# Designing an antibody Fv against the toxin RelE

This site on the addiction module toxin RelE from Weissella poses a mixed chemical problem. Acidic side chains, hydrophobic patches and exposed backbone lie across loops, strands and a helix, and a binder that buries polar groups generally needs to supply partners for them.

Target sequence: MTNSGLAWLKEAVSDYKKLDGSQKVQVDKGLEKIKNDPYNAGKPLAGNLITLREIKMKRLGLRIIFMPTDEGPIVAEIIVIGKRSDDLAFKQAARRINF

Starting heavy and light chains: VH: EVQLVESGGGLVQPGGSLRLSCAASGFTRGFSNAHWVRQAPGKGLEWVAGIFRSAGKTYYADSVKGRFTISADTSKNTAYLQMNSLRAEDTAVYYCARFPSRGGNFLAYWGQGTLVTVSS VL: DIQMTQSPSSLSASVGDRVTITCRASQFVDSGYLAWYQQKPGKAPKLLIYGASKLQSGVPSRFSGSGSGTDFTLTISSLQPEDFATYYCQQSYYFPWTFGQGTKVEIK

The predicted pose of the binder on its target:
């Protein structure tokens, strides 16, 4: 999934495909915020995820974890779309950004 | 296409100050990060400082904390290292480096280095 | 701080030799945050391996990396004339980021 100003990790494409229609609608709204202003969308992460940001979708219990980029037409890379509960999405992000 | 060019090195007396610059090209939206890595003559590499645009945070090696300040001007696509209270042990080639926009924290882009000599 | 200790500090080898360099971290480093660099005299370091085992673009397949936890290895399967250089491991898992002390590979 490219050509919209976003690049996707293979696993993040899989995360997106697992969403139902109403989840996709809300995630798409988050993705538009990222495309428009990636360095100000959501909140920054810390520690070993210092380059990443997250957008929380409270009503869905979901979050988008992404990395703003400075390469050409791509403005951000989507790393994880996952549940907000506990640390799972952050552990997935840590595993994915260095593969 | 990506190029990093350091400047500002030179000879300085102990206790003096110096400001290094790292001009970048080939990045269309400024940069997500910048780092300084130094190498004393005949010695290994030492990561000195890093700045992360996403988090708005800076980090330093213990050897330079309180004396060195990393900063960046995204409009000029340039990173800086302000070095104060210089010591003889700060003598080194100073490289600027960046990691790519894709995930992972590894330094894929390096400048040519600029020599800083701290000597009476 | 995480200290990175390389072994050996230097070695002499012939073209065609298999070369193995180790890097030991003083505490756990997720393999996704371990990199290897090559540096020739008078030049900036060049990234070879990232994420402990992944080849950077343009790096010959004779280079490989492995390891996890605290023990990491760089292997050159058949040493070439252009491979005589100093090699550094580096962790980016905890601040401050740290390099190993380097391993110099020389012509026998």
């Amino acid at each position: 999934m490219t050509n919209s100003g976003l690049a996707w990790l293979k696993e993040a494409v899989s995360d997106y495909k697992k969403l139902d229609g109403s989840q996709k609608v809300q995630v798409d709204k988050g993705l538009e915020k990222i495309k428009n202003d990636p360095y100000n969308a959501g909140k920054p992460l810390a520690g070993n995820l210092i380059t990443l940001r997250e957008i929380k979708m409270k009503r869905l219990g979901l979050r988008i974890i992404f990395m703003p980029t400075d390469e050409g037409p791509i403005v951000a890379e989507i790393i994880v779309i996952g549940k907000r509960s506990d640390d799972l999405a952050f552990k997935q992000a840590a595993r994915r950004i260095n593969f | 296409e990506v190029q990093l060019v350091e400047s500002g090195g030179g000879l300085v007396q102990p206790g003096g100050s110096l400001r290094l610059s790292c001009a970048a090209s080939g990045f269309t939206r400024g940069f997500s990060n910048a780092h300084w890595v130094r190498q004393a003559p005949g010695k290994g590499l030492e990561w000195v400082a890093g700045i992360f645009r996403s988090a708005g945070k800076t980090y330093y090696a213990d050897s330079v904390k309180g004396r060195f300040t990393i900063s960046a001007d995204t409009s000029k696509n340039t990173a800086y290292l302000q070095m104060n209270s210089l010591r003889a042990e700060d003598t080194a080639v100073y490289y600027c480096a960046r990691f790519p926009s894709r995930g992972g924290n590894f330094l894929a882009y390096w400048g040519q280095g600029t020599l800083v000599t701290v000597s009476s | 701080d995480i200290q990175m200790t390389q072994s050996p500090s230097s070695l002499s080898a012939s073209v065609g030799d298999r070369v193995t360099i180790t890097c030991r971290a003083s505490q756990f480093v997720d393999s996704g945050y371990l990199a290897w660099y090559q540096q020739k005299p008078g030049k900036a370091p060049k990234l070879l391996i990232y994420g402990a085992s992944k080849l950077q673009s343009g790096v010959p397949s004779r280079f490989s990396g492995s390891g996890s936890g605290t023990d990491f290895t760089l292997t050159i399967s058949s040493l070439q004339p252009e491979d005589f250089a100093t090699y550094y491991c580096q962790q980016s898992y905890y601040f401050p980021w740290t390099f190993g002390q380097g391993t110099k590979v020389e012509i026998k």

All structures and binding effects here are computed predictions, not laboratory measurements. Numbering runs sequentially along each chain. Antibody residues are marked heavy-chain or light-chain, and their contact partners belong to RelE. Each mutant is compared with the reference, the best design so far.

## Light-chain p.Phe95Leu

What is the predicted binding consequence of this mutation?

Result: Enhanced binding, and the mutant becomes the reference. In CDR-L3, light-chain Phe95 grazes target Gly47 and Ile50, while leucine grazes only Ile50. Neighbouring light-chain Tyr94 now rests on Gly47, but other contacts disappear, leaving no clear explanation.

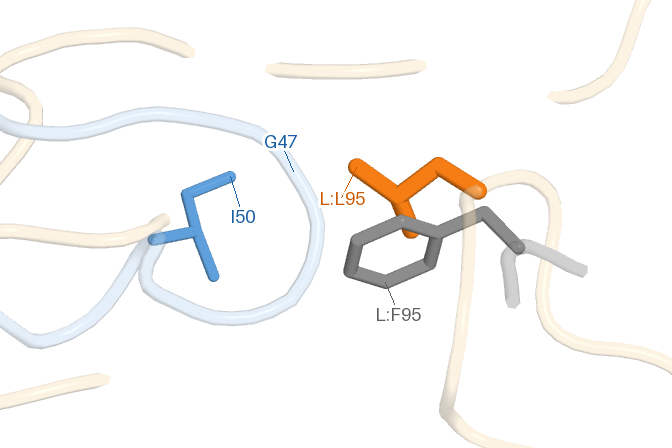
Light-chain p.Phe95Leu near target Gly47 and Ile50, with the old side chain gray, the new one orange and target residues blue. Only one of the repeated predictions is pictured each time, with dashes for its possible hydrogen bonds; the text goes by what most predictions agree on, which may be fewer bonds.

## Heavy-chain p.Ser54Ala and p.Phe106Tyr, light-chain p.Tyr33Phe

Are these mutations predicted to weaken binding?

Result: No, they strengthen it, and all three are kept. In CDR-H2, heavy-chain Ala54 gives up serine's hydrogen bond to the Thr51 backbone but still packs against Thr51 and Pro68. In CDR-L1, light-chain Phe33 loses its hydrogen bonds to Asn48 and adds packing on Ala94. Heavy-chain position 106 has no steady contact before or after. Nonpolar packing may suit these spots, but no single mutation can be credited.

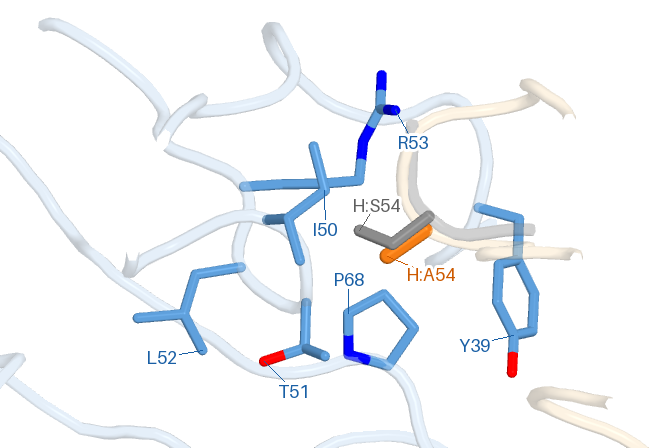
Heavy-chain p.Ser54Ala with target Thr51, Arg53 and Pro68.

## Light-chain p.Gly32Gln

With this mutation, is the antibody expected to hold RelE any differently?

Result: Not really, so the reference stays. Glutamine keeps this CDR-L1 position's backbone hydrogen bond to Asn98, adds another to that residue and leans on Arg95. Light-chain Phe33 and Lys54 lose packing, perhaps cancelling the gain.

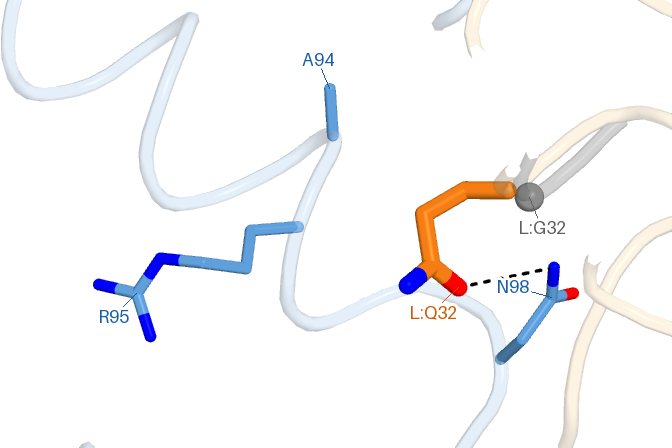
Light-chain p.Gly32Gln with target Ala94, Arg95 and Asn98.

## Heavy-chain p.Arg53Val

What does this mutation do to predicted binding?

Result: It weakens binding and is dropped. The CDR-H2 arginine lies against target Tyr39, whereas valine, probably too short, finds no steady partner. Adjacent heavy-chain Ala54 also loses its packing on Thr51 and Pro68.

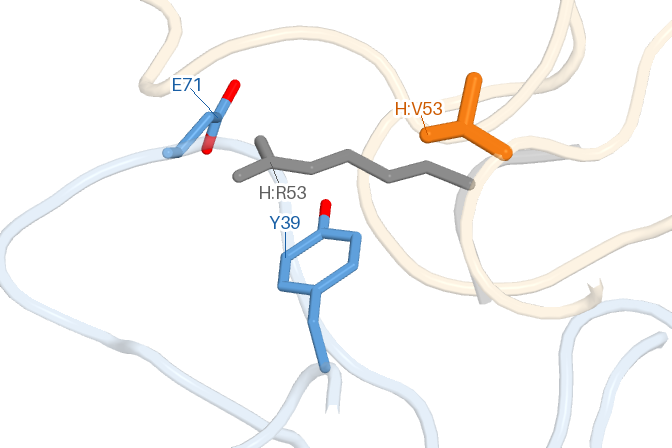
Heavy-chain p.Arg53Val with target Tyr39 and Glu71.

## Heavy-chain p.Gly30Arg, p.Arg102Trp and p.Gly103Val

Imagine the reference with these mutations. How would its computed affinity compare?

Result: Far lower, and the mutant is discarded. In CDR-H3, heavy-chain Arg102 forms a salt bridge with Glu77, which neutral tryptophan cannot replace. Heavy-chain positions 30 and 103 touch RelE only marginally either way. The lost charge pair is a plausible cause, though it is not tested alone.

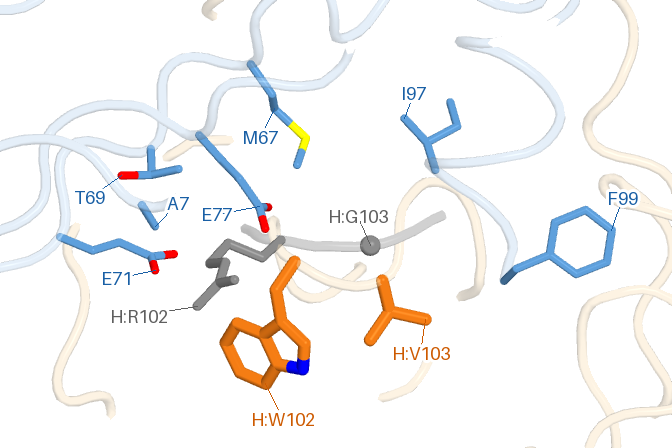
Heavy-chain p.Arg102Trp and p.Gly103Val with target Met67, Glu77 and Ile97.

## Heavy-chain p.Arg53His

How is binding predicted to respond?

Result: It is greatly reduced, so arginine stays. Histidine still packs on target Tyr39, so that contact alone cannot explain the preference. Since valine also falls short, arginine's length or positive charge may be what matters.

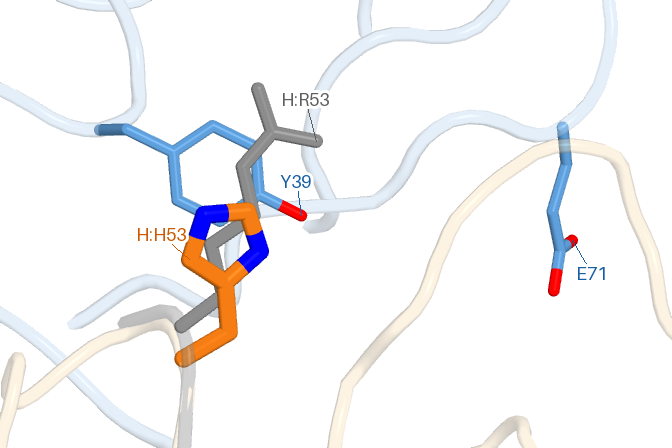
Heavy-chain p.Arg53His with target Tyr39 and Glu71.

## Light-chain p.Tyr94Trp

Does this mutation weaken modelled binding?

Result: No, binding looks unaffected, and the reference stands. The CDR-L3 tyrosine has no steady contact in the current reference. The larger tryptophan reaches Gly47, but that touch apparently adds little.

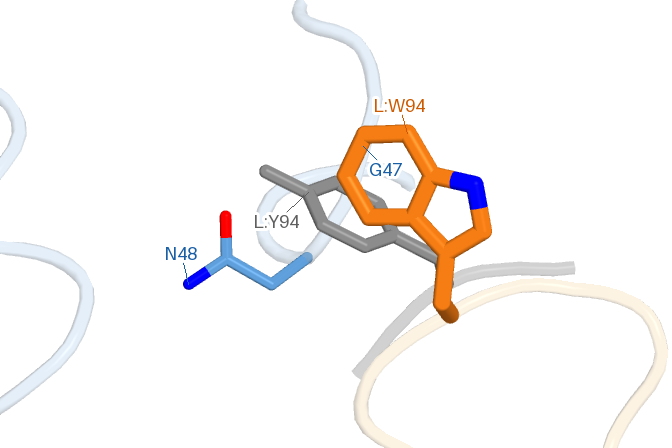
Light-chain p.Tyr94Trp with target Gly47 and Asn48.

## Heavy-chain p.Ala55Ser

If we swap in this serine, does the predicted hold change?

Result: Not really, and alanine is retained. This CDR-H2 position trades packing on Ile50 for packing on Pro44, which suggests that either small residue fits.

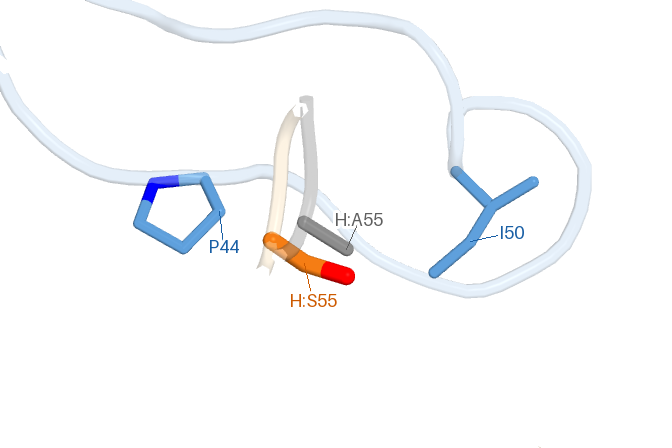
Heavy-chain p.Ala55Ser with target Pro44 and Ile50.

## Heavy-chain p.Gly103Leu

What is this mutation expected to do to binding?

Result: It weakens binding and is set aside. Glycine brushes Met67 and Ile97, and leucine only Ile97. The added bulk earns no firm packing and may restrict the shape of CDR-H3.

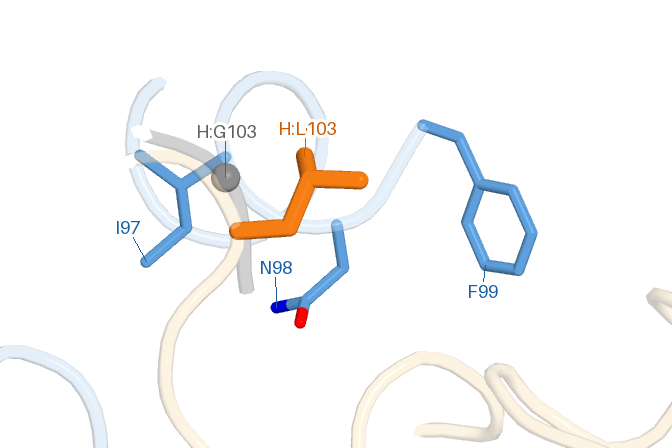
Heavy-chain p.Gly103Leu with target Ile97, Asn98 and Phe99.

## Light-chain p.Gly32Asn

Picture the reference with only this mutation. How would its predicted affinity compare?

Result: Higher, making this the new reference. Asparagine preserves the backbone hydrogen bond to Asn98 and adds a bond to the backbone of Ala94 in the target's helix. One methylene shorter than glutamine, it seems to place its amide better.

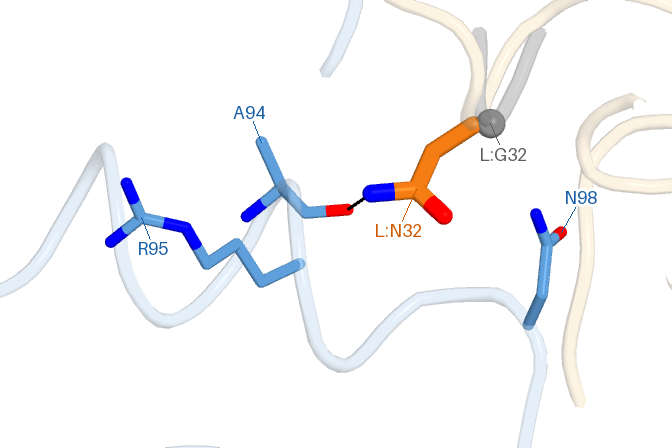
Light-chain p.Gly32Asn with target Ala94, Arg95 and Asn98.

## Heavy-chain p.Tyr106Ile, light-chain p.Asn32Ile and p.Phe33Tyr

What is the computed binding consequence of this combination?

Result: Sharply reduced binding, and nothing is kept. Heavy-chain Tyr106, which by now packs on Asn98, gives way to an isoleucine with no steady contact. Light-chain Ile32 packs on Asn98 but loses both of the position's hydrogen bonds. Light-chain Tyr33 regains bonds to Asn48 while leaving Ala94 and Ile97. A looser grip on the helix may be responsible, though the mutations cannot be separated here.

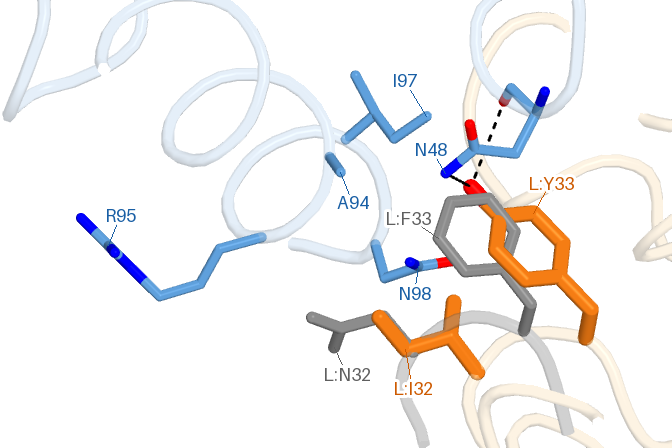
Light-chain p.Phe33Tyr and p.Asn32Ile with target Asn48, Ala94, Ile97 and Asn98.

## Heavy-chain p.Arg102Tyr, light-chain p.Asn32Glu and p.Phe33Ser

Is this combination predicted to weaken binding?

Result: Yes, severely, and it is rejected. The mutant has no reliable modelled placement, so its contacts are unknown. The replaced residues supply the Glu77 salt bridge, the bond to the Ala94 backbone and aromatic packing on Asn48, Ala94 and Ile97. Removing them together may be too much.

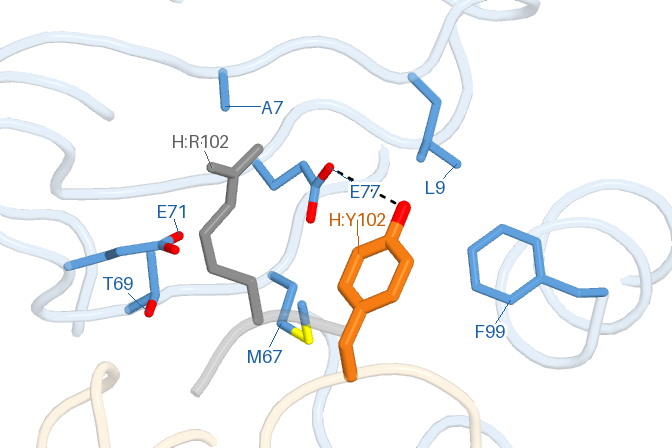
Heavy-chain p.Arg102Tyr with target Met67, Glu77 and Phe99.

## Heavy-chain p.Gly103Ser and p.Gly104Pro, light-chain p.Ser92Arg

With these swapped in, is the hold on RelE expected to differ?

Result: Not really, so the reference stays. Heavy-chain Pro104, which lacks an amide hydrogen, loses glycine's backbone-to-backbone bond with Ile97. Heavy-chain position 103 and light-chain position 92 make only glancing contacts before and after. New hydrogen bonds from heavy-chain Arg29 to Gly72 and heavy-chain Ser101 to Thr69 may compensate.

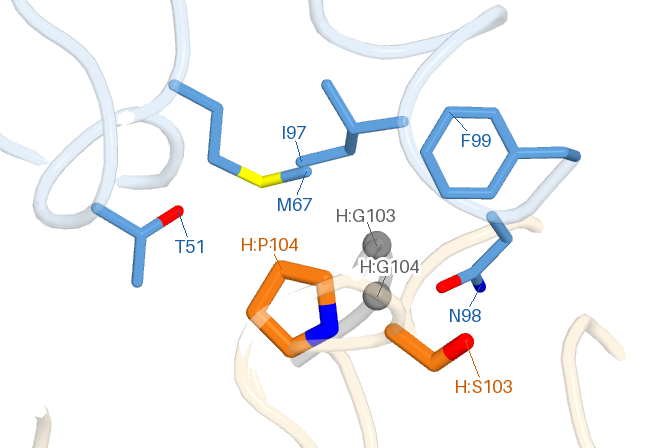
Heavy-chain p.Gly103Ser and p.Gly104Pro with target Met67, Ile97 and Phe99.

## Heavy-chain p.Ser101Arg

What does this mutation do to modelled binding?

Result: It strengthens binding and is carried forward. Arginine keeps this CDR-H3 position's backbone hydrogen bond to Thr69, adds a backbone-to-backbone bond with Asp70 and forms a salt bridge with Glu71. A long, positive side chain appears well matched to this acidic loop.

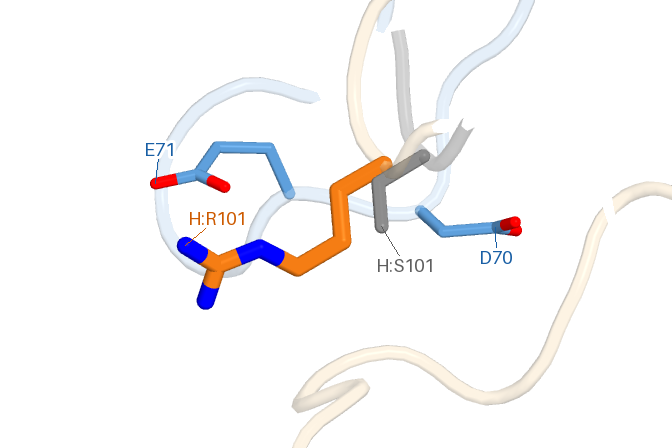
Heavy-chain p.Ser101Arg with target Asp70 and Glu71.

## Heavy-chain p.Phe99Leu

Imagine this as the only difference from the reference. How would predicted affinity compare?

Result: Roughly unchanged, and phenylalanine stays. The ring, at the base of CDR-H3, packs on Thr51, which leucine merely skims. That packing seems dispensable.

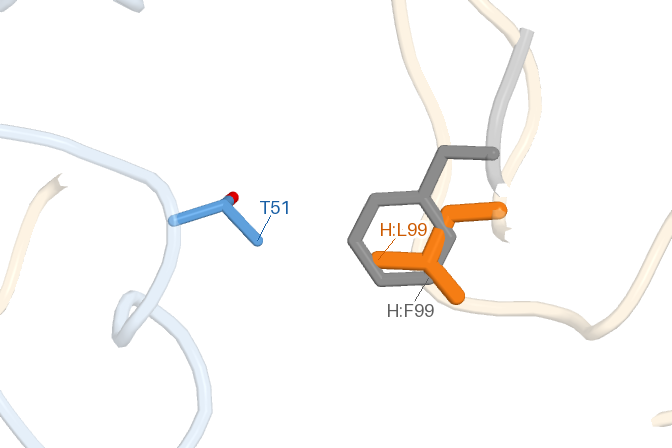
Heavy-chain p.Phe99Leu with target Thr51.

## Heavy-chain p.Gly104Leu

What is the expected consequence for binding?

Result: Greatly reduced binding, so glycine remains. Leucine packs on Ile97 but loses the backbone bond to it, and CDR-H1 loses contacts with Asp70 and Val75. The proline-containing mutant loses the same bond without a net penalty, so leucine's bulk may be the larger problem.

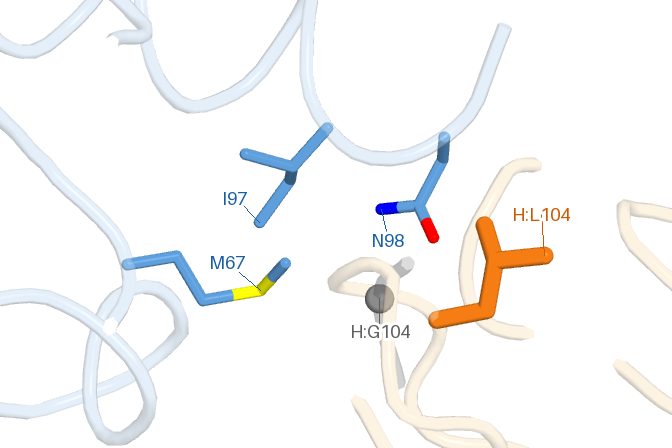
Heavy-chain p.Gly104Leu with target Met67, Ile97 and Asn98.

## Light-chain p.Asn32Ile

On its own, does this mutation weaken computed binding?

Result: Yes, greatly, and asparagine stays. In the reference, asparagine now bonds to the backbones of both Ala94 and Arg95. Isoleucine packs on Ala94 and Asn98 and keeps the backbone bond to Asn98, but its side chain cannot hydrogen-bond. Unlike glycine, it may cover the helix's polar groups without satisfying them.

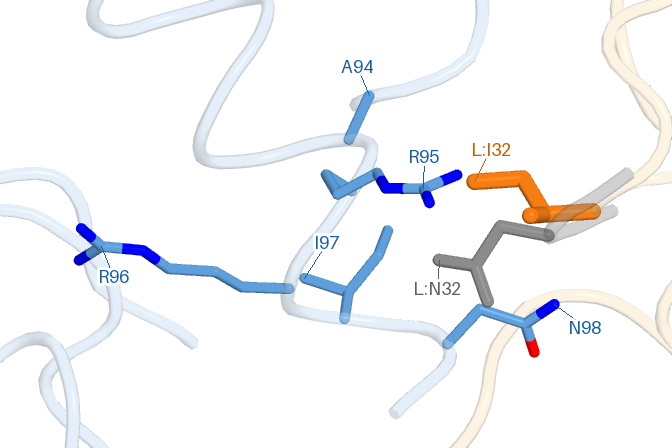
Light-chain p.Asn32Ile with target Ala94, Arg95 and Asn98.

## Heavy-chain p.Pro100Gln

If we swap in glutamine, does the predicted hold change?

Result: Yes, it loosens, and proline is retained. Neither residue contacts RelE steadily, but neighbouring heavy-chain Arg101 loses its backbone bond to Thr69. Proline's rigidity may help position CDR-H3.

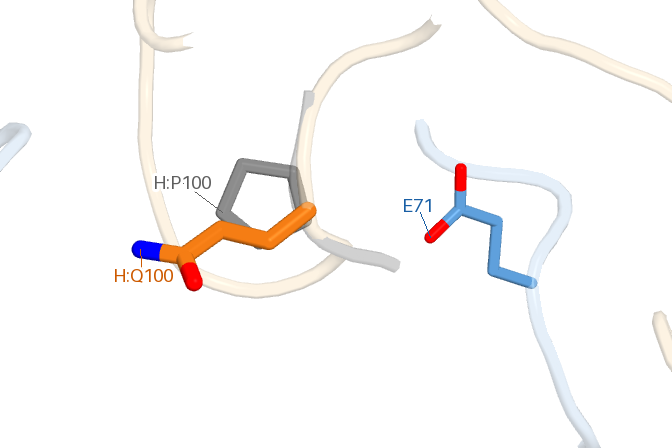
Heavy-chain p.Pro100Gln with target Glu71.

## The final design

The best design carries heavy-chain p.Ser54Ala, p.Ser101Arg and p.Phe106Tyr with light-chain p.Gly32Asn, p.Tyr33Phe and p.Phe95Leu. It is predicted to bind far better than the starting antibody, and its interface is modelled with confidence.

Final sequences: VH: EVQLVESGGGLVQPGGSLRLSCAASGFTRGFSNAHWVRQAPGKGLEWVAGIFRAAGKTYYADSVKGRFTISADTSKNTAYLQMNSLRAEDTAVYYCARFPRRGGNYLAYWGQGTLVTVSS VL: DIQMTQSPSSLSASVGDRVTITCRASQFVDSNFLAWYQQKPGKAPKLLIYGASKLQSGVPSRFSGSGSGTDFTLTISSLQPEDFATYYCQQSYYLPWTFGQGTKVEIK

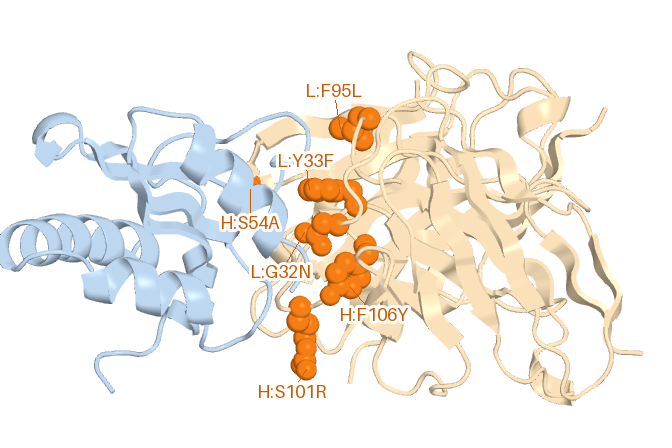
The final complex, with RelE pale blue, the antibody pale orange and side chains that differ from the start as orange spheres.

## What RelE wants from a binder

The predictions favor positive charge facing the acidic residues: heavy-chain Arg101 for Glu71 and, on evidence from combined mutations only, heavy-chain Arg102 for Glu77. They also prefer arginine to valine or histidine at heavy-chain position 53, beside Tyr39.

Around the target's helix, they favor a short amide at light-chain position 32 to bond with the Ala94 and Arg95 backbones. Light-chain Phe33 and heavy-chain Tyr106 add aromatic packing, while heavy-chain Phe52, Ala54, Ala55 and Tyr59 cover Ile50 and Thr51, though their separate contributions are uncertain.

The predictions favor keeping heavy-chain Pro100, and avoiding leucine at heavy-chain positions 103 and 104 and isoleucine at light-chain position 32. At these last three sites, hydrophobic bulk appears to be a poor substitute for a compact loop or a well-placed hydrogen bond.